User: The target is an HTH deoR-type domain-containing protein from Paenibacillaceae: MSSKNPRRQDALSAAQRKMETLRILEAEGTVRVSGLSRRFNVTEETIRRDLERLELEGIVVRTHGGAVFNRNREQYESPAIQRETQNIEEKKAIVEHALSLIQPGDVIALDASTTCLHLVKQLPNRPLTVLTYSLAIANELVPKTEINVILIGGYLDRDSMANTGIHAEKMVESYHVDKFLFSCHGFDLTRGLTEPSEAHVQLKKKIIEISDELILLTDSSKFRRKSLVRFMGMEDLNRFITDDQLPEEAIHELEEMGVQVIVVD

The starting design is an 86-residue minibinder: SVLMRVGDAFVIITVYANGFGRIPMNVEVLREGEEPLQISRDVKKKRKSVEKALRAILRRLEYRLSKEDAEKIVSRAREMARKALQ

Computed backbone of the complex, before any changes:
């Protein structure tokens, strides 16, 4: 049982569960899925996901019905990531980090941005499902036969090589995605994310509604750029990957909103 | 990752060299009564980039924690980053 923005709206947040689980582990050395499920009034599947995340961090070792505290933290192996000028590498770094967030078997949505096009050009041919309204992205994925592609149909916008319109919007409603990776033409801490096209915005809003995690990919040159149509607030993002030219004050404010800002150099 | 208890907070530090010449760094602060804070940097594998990131992390931590506690966290992150630079 989770919402699109559970950390900000739910009565018992994932962070609260994590902190209490850590306290129990610190005091008792072990936890049980059934015990935590009852204690936190959440499903056992939710607890298993919590414990899997802690195991990935090296905090616990999973057992059949729970987890034990990992006392050998100093030996934890991280899962898997210079220069005088970095302008050439900034777009690559944003895309490279974004690729690391995509797990085998994920269902992802991609907007029709050039950033997402660069992402798919580097996406390895491994099991995934990709939902997109971009013909350019769909075309790039044709030879990647391990990837299932859902191309949203609709009215073709030749300038963006993407499908939009009321039928595209209705088609999106039939799906659910794990992660929506997208860009914007402008963003501002008070006005939110904006685009120049109402048709694209309406479709993006529908994709936002079907997505568990919202990940913005854009460089800092879009900061405080003005564009006609707002499609979401910055506080609704889960993650934002951007470069180190974004002012520190903006980064800090976003972090206080609960957004994970990944600053690449 | 390294788990620290700093004051009344749990702090999880993740710093590693990835196989592509970069060092992702994350500091998560979990404190009762506060939203979780995640401070995330992904920098080039070189000393200057790492030190710039560590200073940014320290400045951000000082918004939520005492200077002493923030410096403890960054000292540990610096240690991990030195190993990752090797």
């Amino acid at each position: 049982m989770s919402s699109k923005n559970p950390r900000r709206q739910d009565a018992l947040s994932a962070a609260q569960r994590k902190m209490e689980t850590l306290r129990i582990l610190e005091a008792e050395g072990t936890v049980r899925v059934s015990g935590l499920s009852r204690r936190f009034n959440v499903t056992e599947e939710t607890i298993r996901r919590d414990l899997e995340r802690l195991e990935l961090e090296g905090i616990v070792v999973r057992t059949h019905g729970g987890a034990v505290f990992n006392r050998n933290r100093e030996q934890y192996e991280s899962p898997a990531i210079q220069r005088e000028t970095q302008n050439i590498e900034e777009k690559k770094a944003i895309v490279e980090h974004a690729l690391s967030l995509i797990q085998p078997g994920d269902v992802i949505a991609l907007d029709a941005s050039t950033t997402c096009l660069h992402l798919v050009k580097q996406l390895p041919n491994r099991p995934l499902t990709v939902l997109t309204y971009s013909l350019a992205i769909a075309n790039e994925l044709v030879p990647k036969t391990e990837i299932n592609v859902i191309l949203i149909g609709g009215y073709l916008d030749r300038d963006s090589m993407a499908n939009t319109g009321i039928h595209a919007e209705k088609m999106v409603e039939s799906y659910h995605v794990d992660k929506f990776l997208f860009s914007c033409h402008g963003f501002d801490l008070t006005r939110g994310l904006t685009e120049p096209s109402e048709a694209h915005v309406q479709l993006k809003k529908k994709i936002i509604e079907i997505s568990d995690e919202l990940i913005l990919l854009t460089d800092s040159s879009k900061f405080r750029r003005k564009s006609l149509v707002r499609f979401m607030g910055m506080e609704d993002l889960n993650r934002f990957i951007t470069d180190d030219q974004l002012p520190e004050e903006a980064i800090h404010e976003l972090e206080e909103m609960g957004v994970q800002v990944i600053v690449v150099d | 990752s390294v788990l620290m208890r700093v004051g009344d907070a749990f702090v999880i530090i993740t710093v590693y060299a990835n196989g592509f010449g970069r060092i992702p760094m994350n500091v998560e602060v979990l404190r009762e009564g506060e939203e979780p804070l995640q401070i995330s940097r992904d920098v080039k594998k070189k000393r200057k980039s790492v030190e710039k990131a560590l200073r940014a992390i320290l400045r951000r931590l000082e918004y939520r924690l005492s200077k002493e506690d923030a410096e403890k966290i960054v000292s540990r992150a610096r240690e991990m980053a030195r190993k990752a630079l090797q």

How does it sit?

Model: Every structure and binding outcome here is computed, not measured. The binder's fourth strand pairs with the target's last strand, Ser40 and Asp42 making backbone hydrogen bonds to target Val263, and Asp42 also to Asp265. Binder Arg22, Lys44 and Ser49 gather around that aspartate. On the binder's helix, Lys52, Arg59, Arg60 and Arg64 form salt bridges with target Asp244, Glu248, Glu255 and Glu256, respectively.

User: Binder Ile39, on the pairing strand, grazes target Glu255. Give a verdict on isoleucine 39 to arginine: tighter, looser or the same?

Model: Much looser, by prediction. The variant has no reliable pose. Isoleucine favors strands and may support the binder's fold, a role a long, charged side chain could fill poorly.

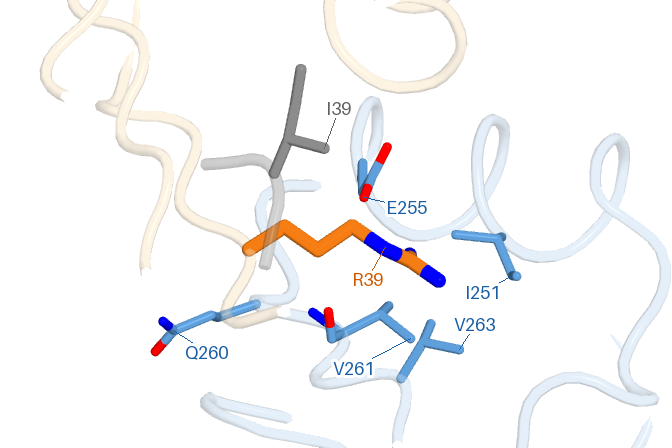
Isoleucine 39 to arginine, overlaid on the parent pose near target Glu255 and Val261, with the old side chain gray, the new orange and target residues blue. In every panel, a dashed line is a polar contact in that particular model; the discussion ignores those that don't recur across predictions.

User: Neighboring Gln38 hydrogen-bonds to target Gln260 and rests against it. Would glutamine 38 to arginine improve our hit?

Model: Yes, a predicted improvement, and this becomes the parent sequence. Arg38 keeps the packing but loses the hydrogen bond, so contacts don't explain the gain. Positive charge may suit this acidic region.

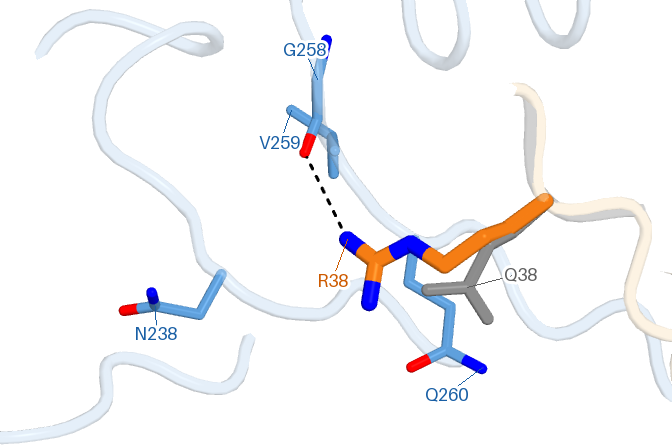
Glutamine 38 to arginine beside target Asn238, Gly258 and Gln260.

User: Binder loop residue Glu35 has no steady contact, and helix residue Tyr63 lies against target His252. Are glutamate 35 to proline and tyrosine 63 to arginine worth it?

Model: Probably, yes. A gain is predicted, and both enter the parent sequence. Arg63 stays against His252 and adds a salt bridge to target Glu249. That is a plausible cause, though Pro35, still without steady contact, could help by stiffening its loop.

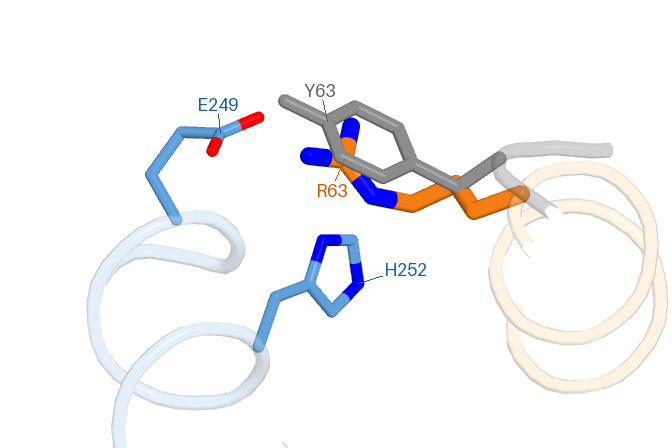
Tyrosine 63 to arginine with target Glu249 and His252.

User: Asn26, on the binder's third strand, now only brushes target Gln260. Asparagine 26 to arginine: good idea or bad?

Model: Bad idea; predicted affinity drops sharply. Arg26 also just brushes Gln260, while binder Arg22 loses its hydrogen bond to the backbone of target Asp265. The added bulk may disturb how the sheet sits.

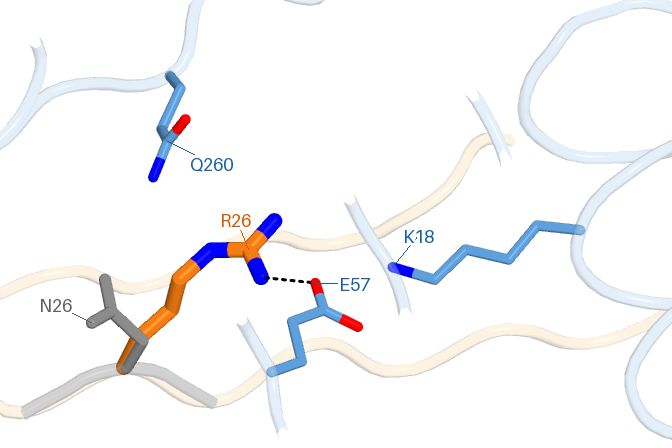
Asparagine 26 to arginine near target Lys18, Glu57 and Gln260.

User: Binder loop residue Phe20 leans on target Glu96. Asp42, besides pairing strands, hydrogen-bonds to target His97 and packs against it and Val264. Your verdict on phenylalanine 20 to lysine with aspartate 42 to glutamate?

Model: Far looser, in the predictions. Both new residues keep the old contacts, leaving the fall unexplained. Glutamate's extra length might strain the fit, but neither mutation is isolated.

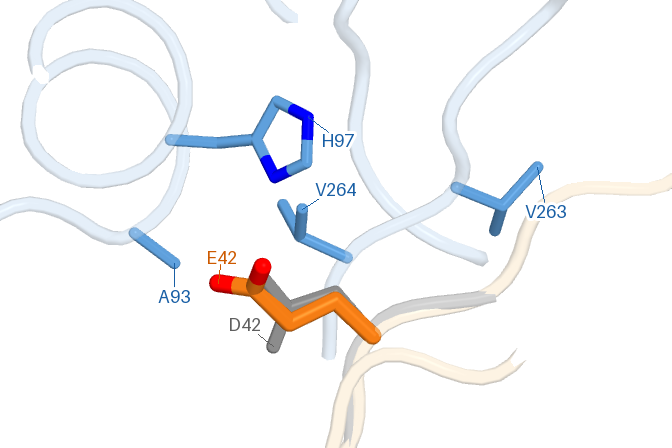
Aspartate 42 to glutamate among target Ala93, His97, Val263 and Val264.

User: Pro24, on the binder's third strand, lacks steady contact, while Arg63 engages target Glu249 and His252. Would proline 24 to serine with arginine 63 to tyrosine improve on the parent sequence?

Model: No, a large predicted setback. Ser24 skims target His97, and Tyr63 keeps only His252. Binder Leu37 and Lys52 pick up target Glu255 and Asp265, respectively, but Arg22, Val43 and Lys44 each lose an interaction with Asp265. Either mutation could be responsible.

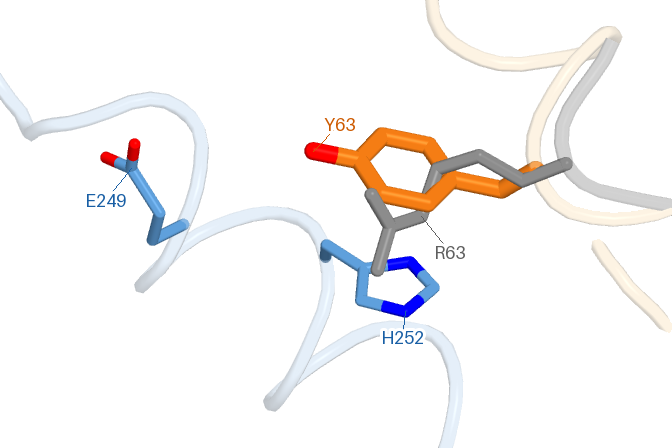
Arginine 63 to tyrosine with target Glu249 and His252.

User: Arg41, on the pairing strand, packs against target Val263. I'm thinking about arginine 41 to leucine. Worth it?

Model: Probably not; binding is predicted to fall steeply. Leu41 hardly reaches Val263. Binder Phe20 and Glu32 find new contacts, but Arg22 loses its hydrogen bond to target Asp265, and Arg60 lets go of target His252 and Glu256. Arginine's reach and charge may both matter.

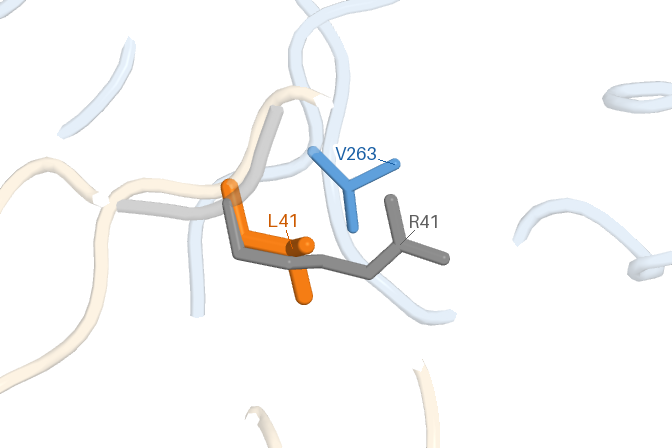
Arginine 41 to leucine beside target Val263.

User: Binder Phe10, on the second strand, and Lys46, in a loop, have no steady contacts; Phe20 touches target Glu96. Phenylalanine 10 to glutamine, phenylalanine 20 to lysine and lysine 46 to arginine: good idea or bad?

Model: Good idea; predicted affinity rises, and all three join the parent sequence. None of the new residues steadily touches the target, so the cause is unclear. Lys20 being tolerated here hints that Glu42 was the earlier problem.

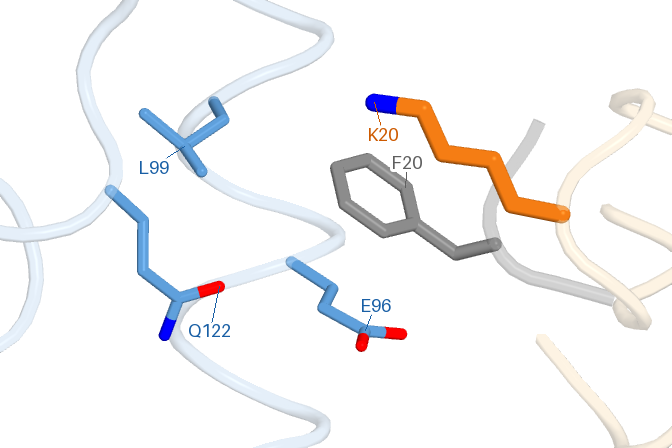
Phenylalanine 20 to lysine near target Glu96, Leu99 and Gln122.

User: Arg22, on the binder's third strand, holds target Asp265 by a salt bridge and a hydrogen bond to its backbone. Arginine 22 to lysine: tighter, looser or the same?

Model: Much looser, as modelled. Lys22 makes only glancing contact with target Ala93, Glu96, Val264 and Asp265. Charge alone seems insufficient: arginine's broad guanidinium group can engage side chain and backbone together.

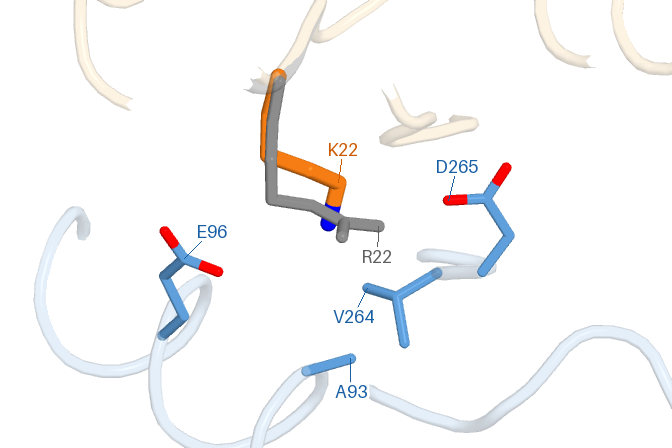
Arginine 22 to lysine among target Ala93, Glu96, Val264 and Asp265.

User: Binder Arg41 rests on target Val263, and Arg63 on His252 while bridging to Glu249. Would arginine 41 to lysine with arginine 63 to tyrosine improve our hit?

Model: No, a major setback is predicted. The packing survives, but Tyr63 offers Glu249 a hydrogen bond instead of a salt bridge. The pose shifts, and binder Arg60 loses its bridge to target Glu256. Weaker charge pairing may contribute, though the mutations can't be separated.

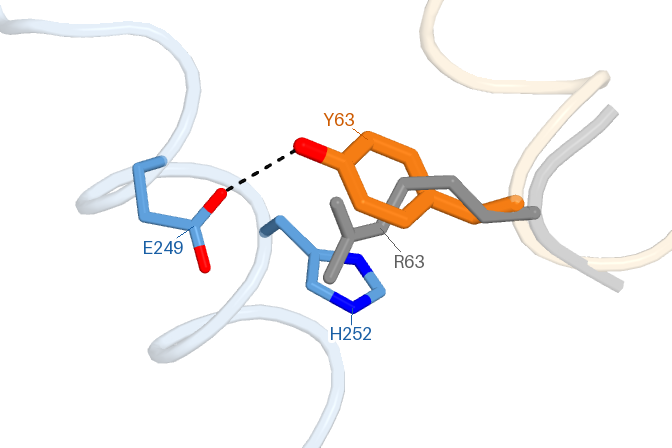
Arginine 63 to tyrosine alongside target Glu249 and His252.

User: Binder Arg38 touches target Gln260, Asp42 pairs strands and bonds to His97, and Arg64 bridges to Glu256. Are arginine 38 to aspartate, aspartate 42 to threonine and arginine 64 to asparagine worth it?

Model: Probably not; a large loss is expected. No dependable pose emerges. Removing two positive charges facing an acidic surface may hurt, as may altering the strand pairing's center.

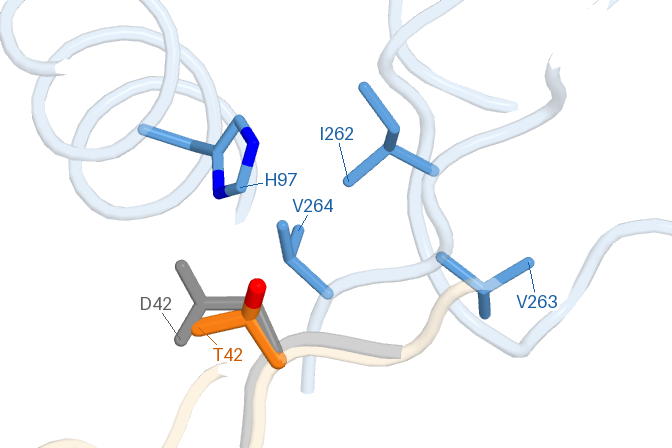
Aspartate 42 to threonine, overlaid on the parent pose near target His97, Val263 and Val264.

User: Val6 and Thr14, on the binder's first two strands, make no steady contact. Valine 6 to isoleucine with threonine 14 to leucine: good idea or bad?

Model: Neither, really. Predicted binding holds about steady, and the parent sequence stays. Both new residues remain off the interface, which probably explains it.

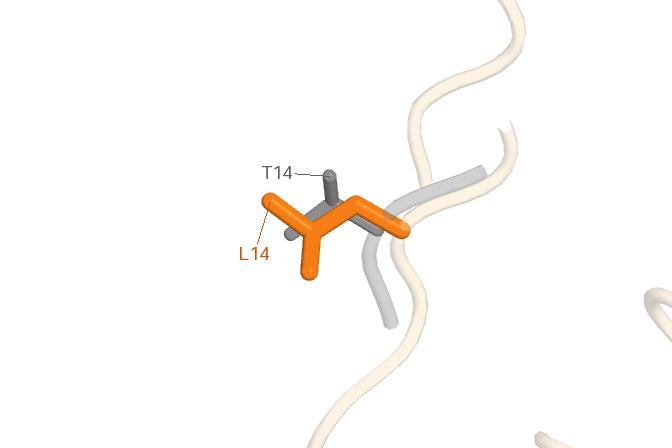
Threonine 14 to leucine, with no target residue close enough to draw.

User: On the binder's helix, Lys52 bridges to target Asp244, and Arg63 engages Glu249 and His252. Your verdict on lysine 52 to glutamate with arginine 63 to valine?

Model: Far looser, by prediction, with no trustworthy pose. Glu52 would likely repel Asp244, and valine can't form a salt bridge; either could be costly.

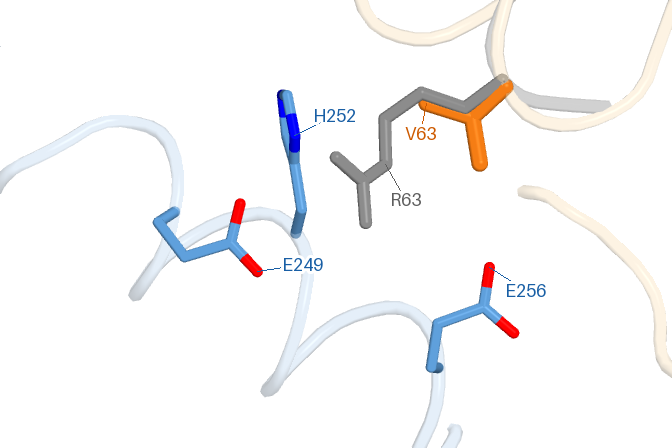
Arginine 63 to valine, overlaid on the parent pose near target Glu249, His252 and Glu256.

User: On the pairing strand, binder Asp42 bonds to target His97, and Val43 lies against Asp265. Would aspartate 42 to valine with valine 43 to isoleucine improve things?

Model: No, a severe predicted setback. Val42 keeps the backbone pairing and packing but loses the His97 hydrogen bond, and Ile43 scarcely meets Asp265. The pose shifts, with binder Arg22's salt bridge moving from Asp265 to target Glu96. Strand pairing alone appears not to be enough.

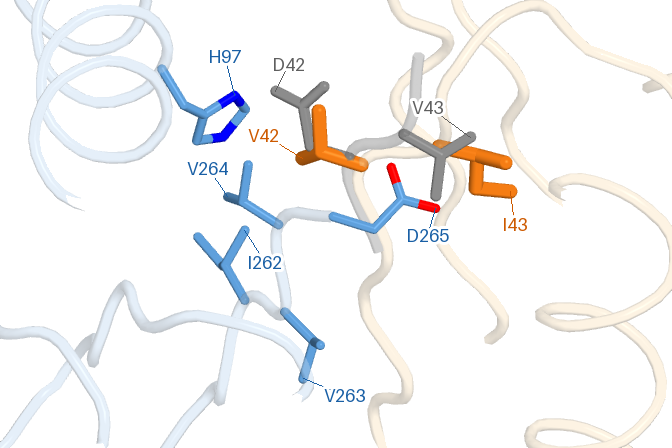
Aspartate 42 to valine and valine 43 to isoleucine beside target His97, Val264 and Asp265.

User: Binder Arg22 grips target Asp265, helix residue Ala56 grazes Glu248, and Arg63 engages Glu249 and His252. Are arginine 22 to leucine, alanine 56 to valine and arginine 63 to lysine worth it?

Model: Probably not; predicted binding falls heavily, and the pose is uncertain. Leu22 is a likely culprit, since even lysine fares poorly there, but the other mutations may contribute.

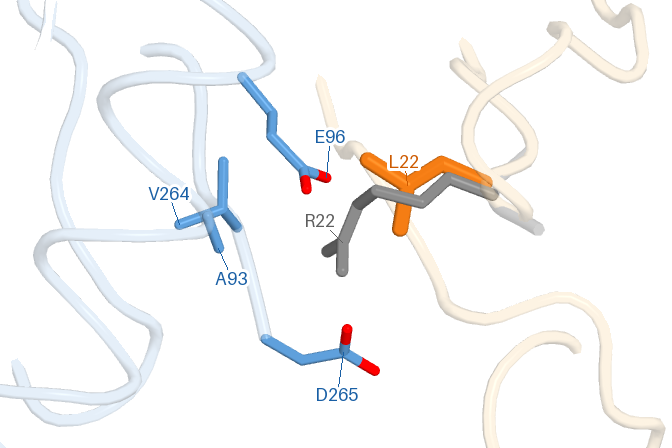
Arginine 22 to leucine, overlaid on the parent pose near target Glu96, Val264 and Asp265.

User: Where does that leave the design?

Model: The best design carries Gln10, Lys20, Pro35, Arg38, Arg46 and Arg63. It has a confidently modelled interface and is predicted to bind far better than the start.

Its sequence is: SVLMRVGDAQVIITVYANGKGRIPMNVEVLREGEPPLRISRDVKKRRKSVEKALRAILRRLERRLSKEDAEKIVSRAREMARKALQ

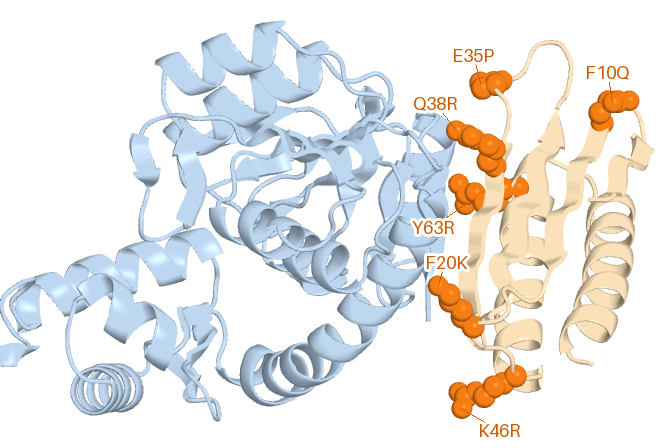
The final complex, target pale blue and binder pale orange, with side chains that differ from the start as orange spheres.

User: What does this target want from a binder?

Model: The predictions favor a strand, binder positions 40 to 44, paired with the target's last strand and flanked by positive side chains. Arginine is preferred at 22 for target Asp265, at 38 beside Gln260 and at 41 against Val263. Aspartate at 42 bonds to His97, though its replacements all come with other mutations. Along the binder's helix, Lys52, Arg59, Arg60, Arg63 and Arg64 meet the target's acidic row of Asp244, Glu248, Glu255, Glu249 and Glu256.

The predictions argue against stripping or reversing those charges, treating lysine as equivalent to arginine at 22, or adding arginine indiscriminately, since it fares poorly in place of Asn26 or Ile39.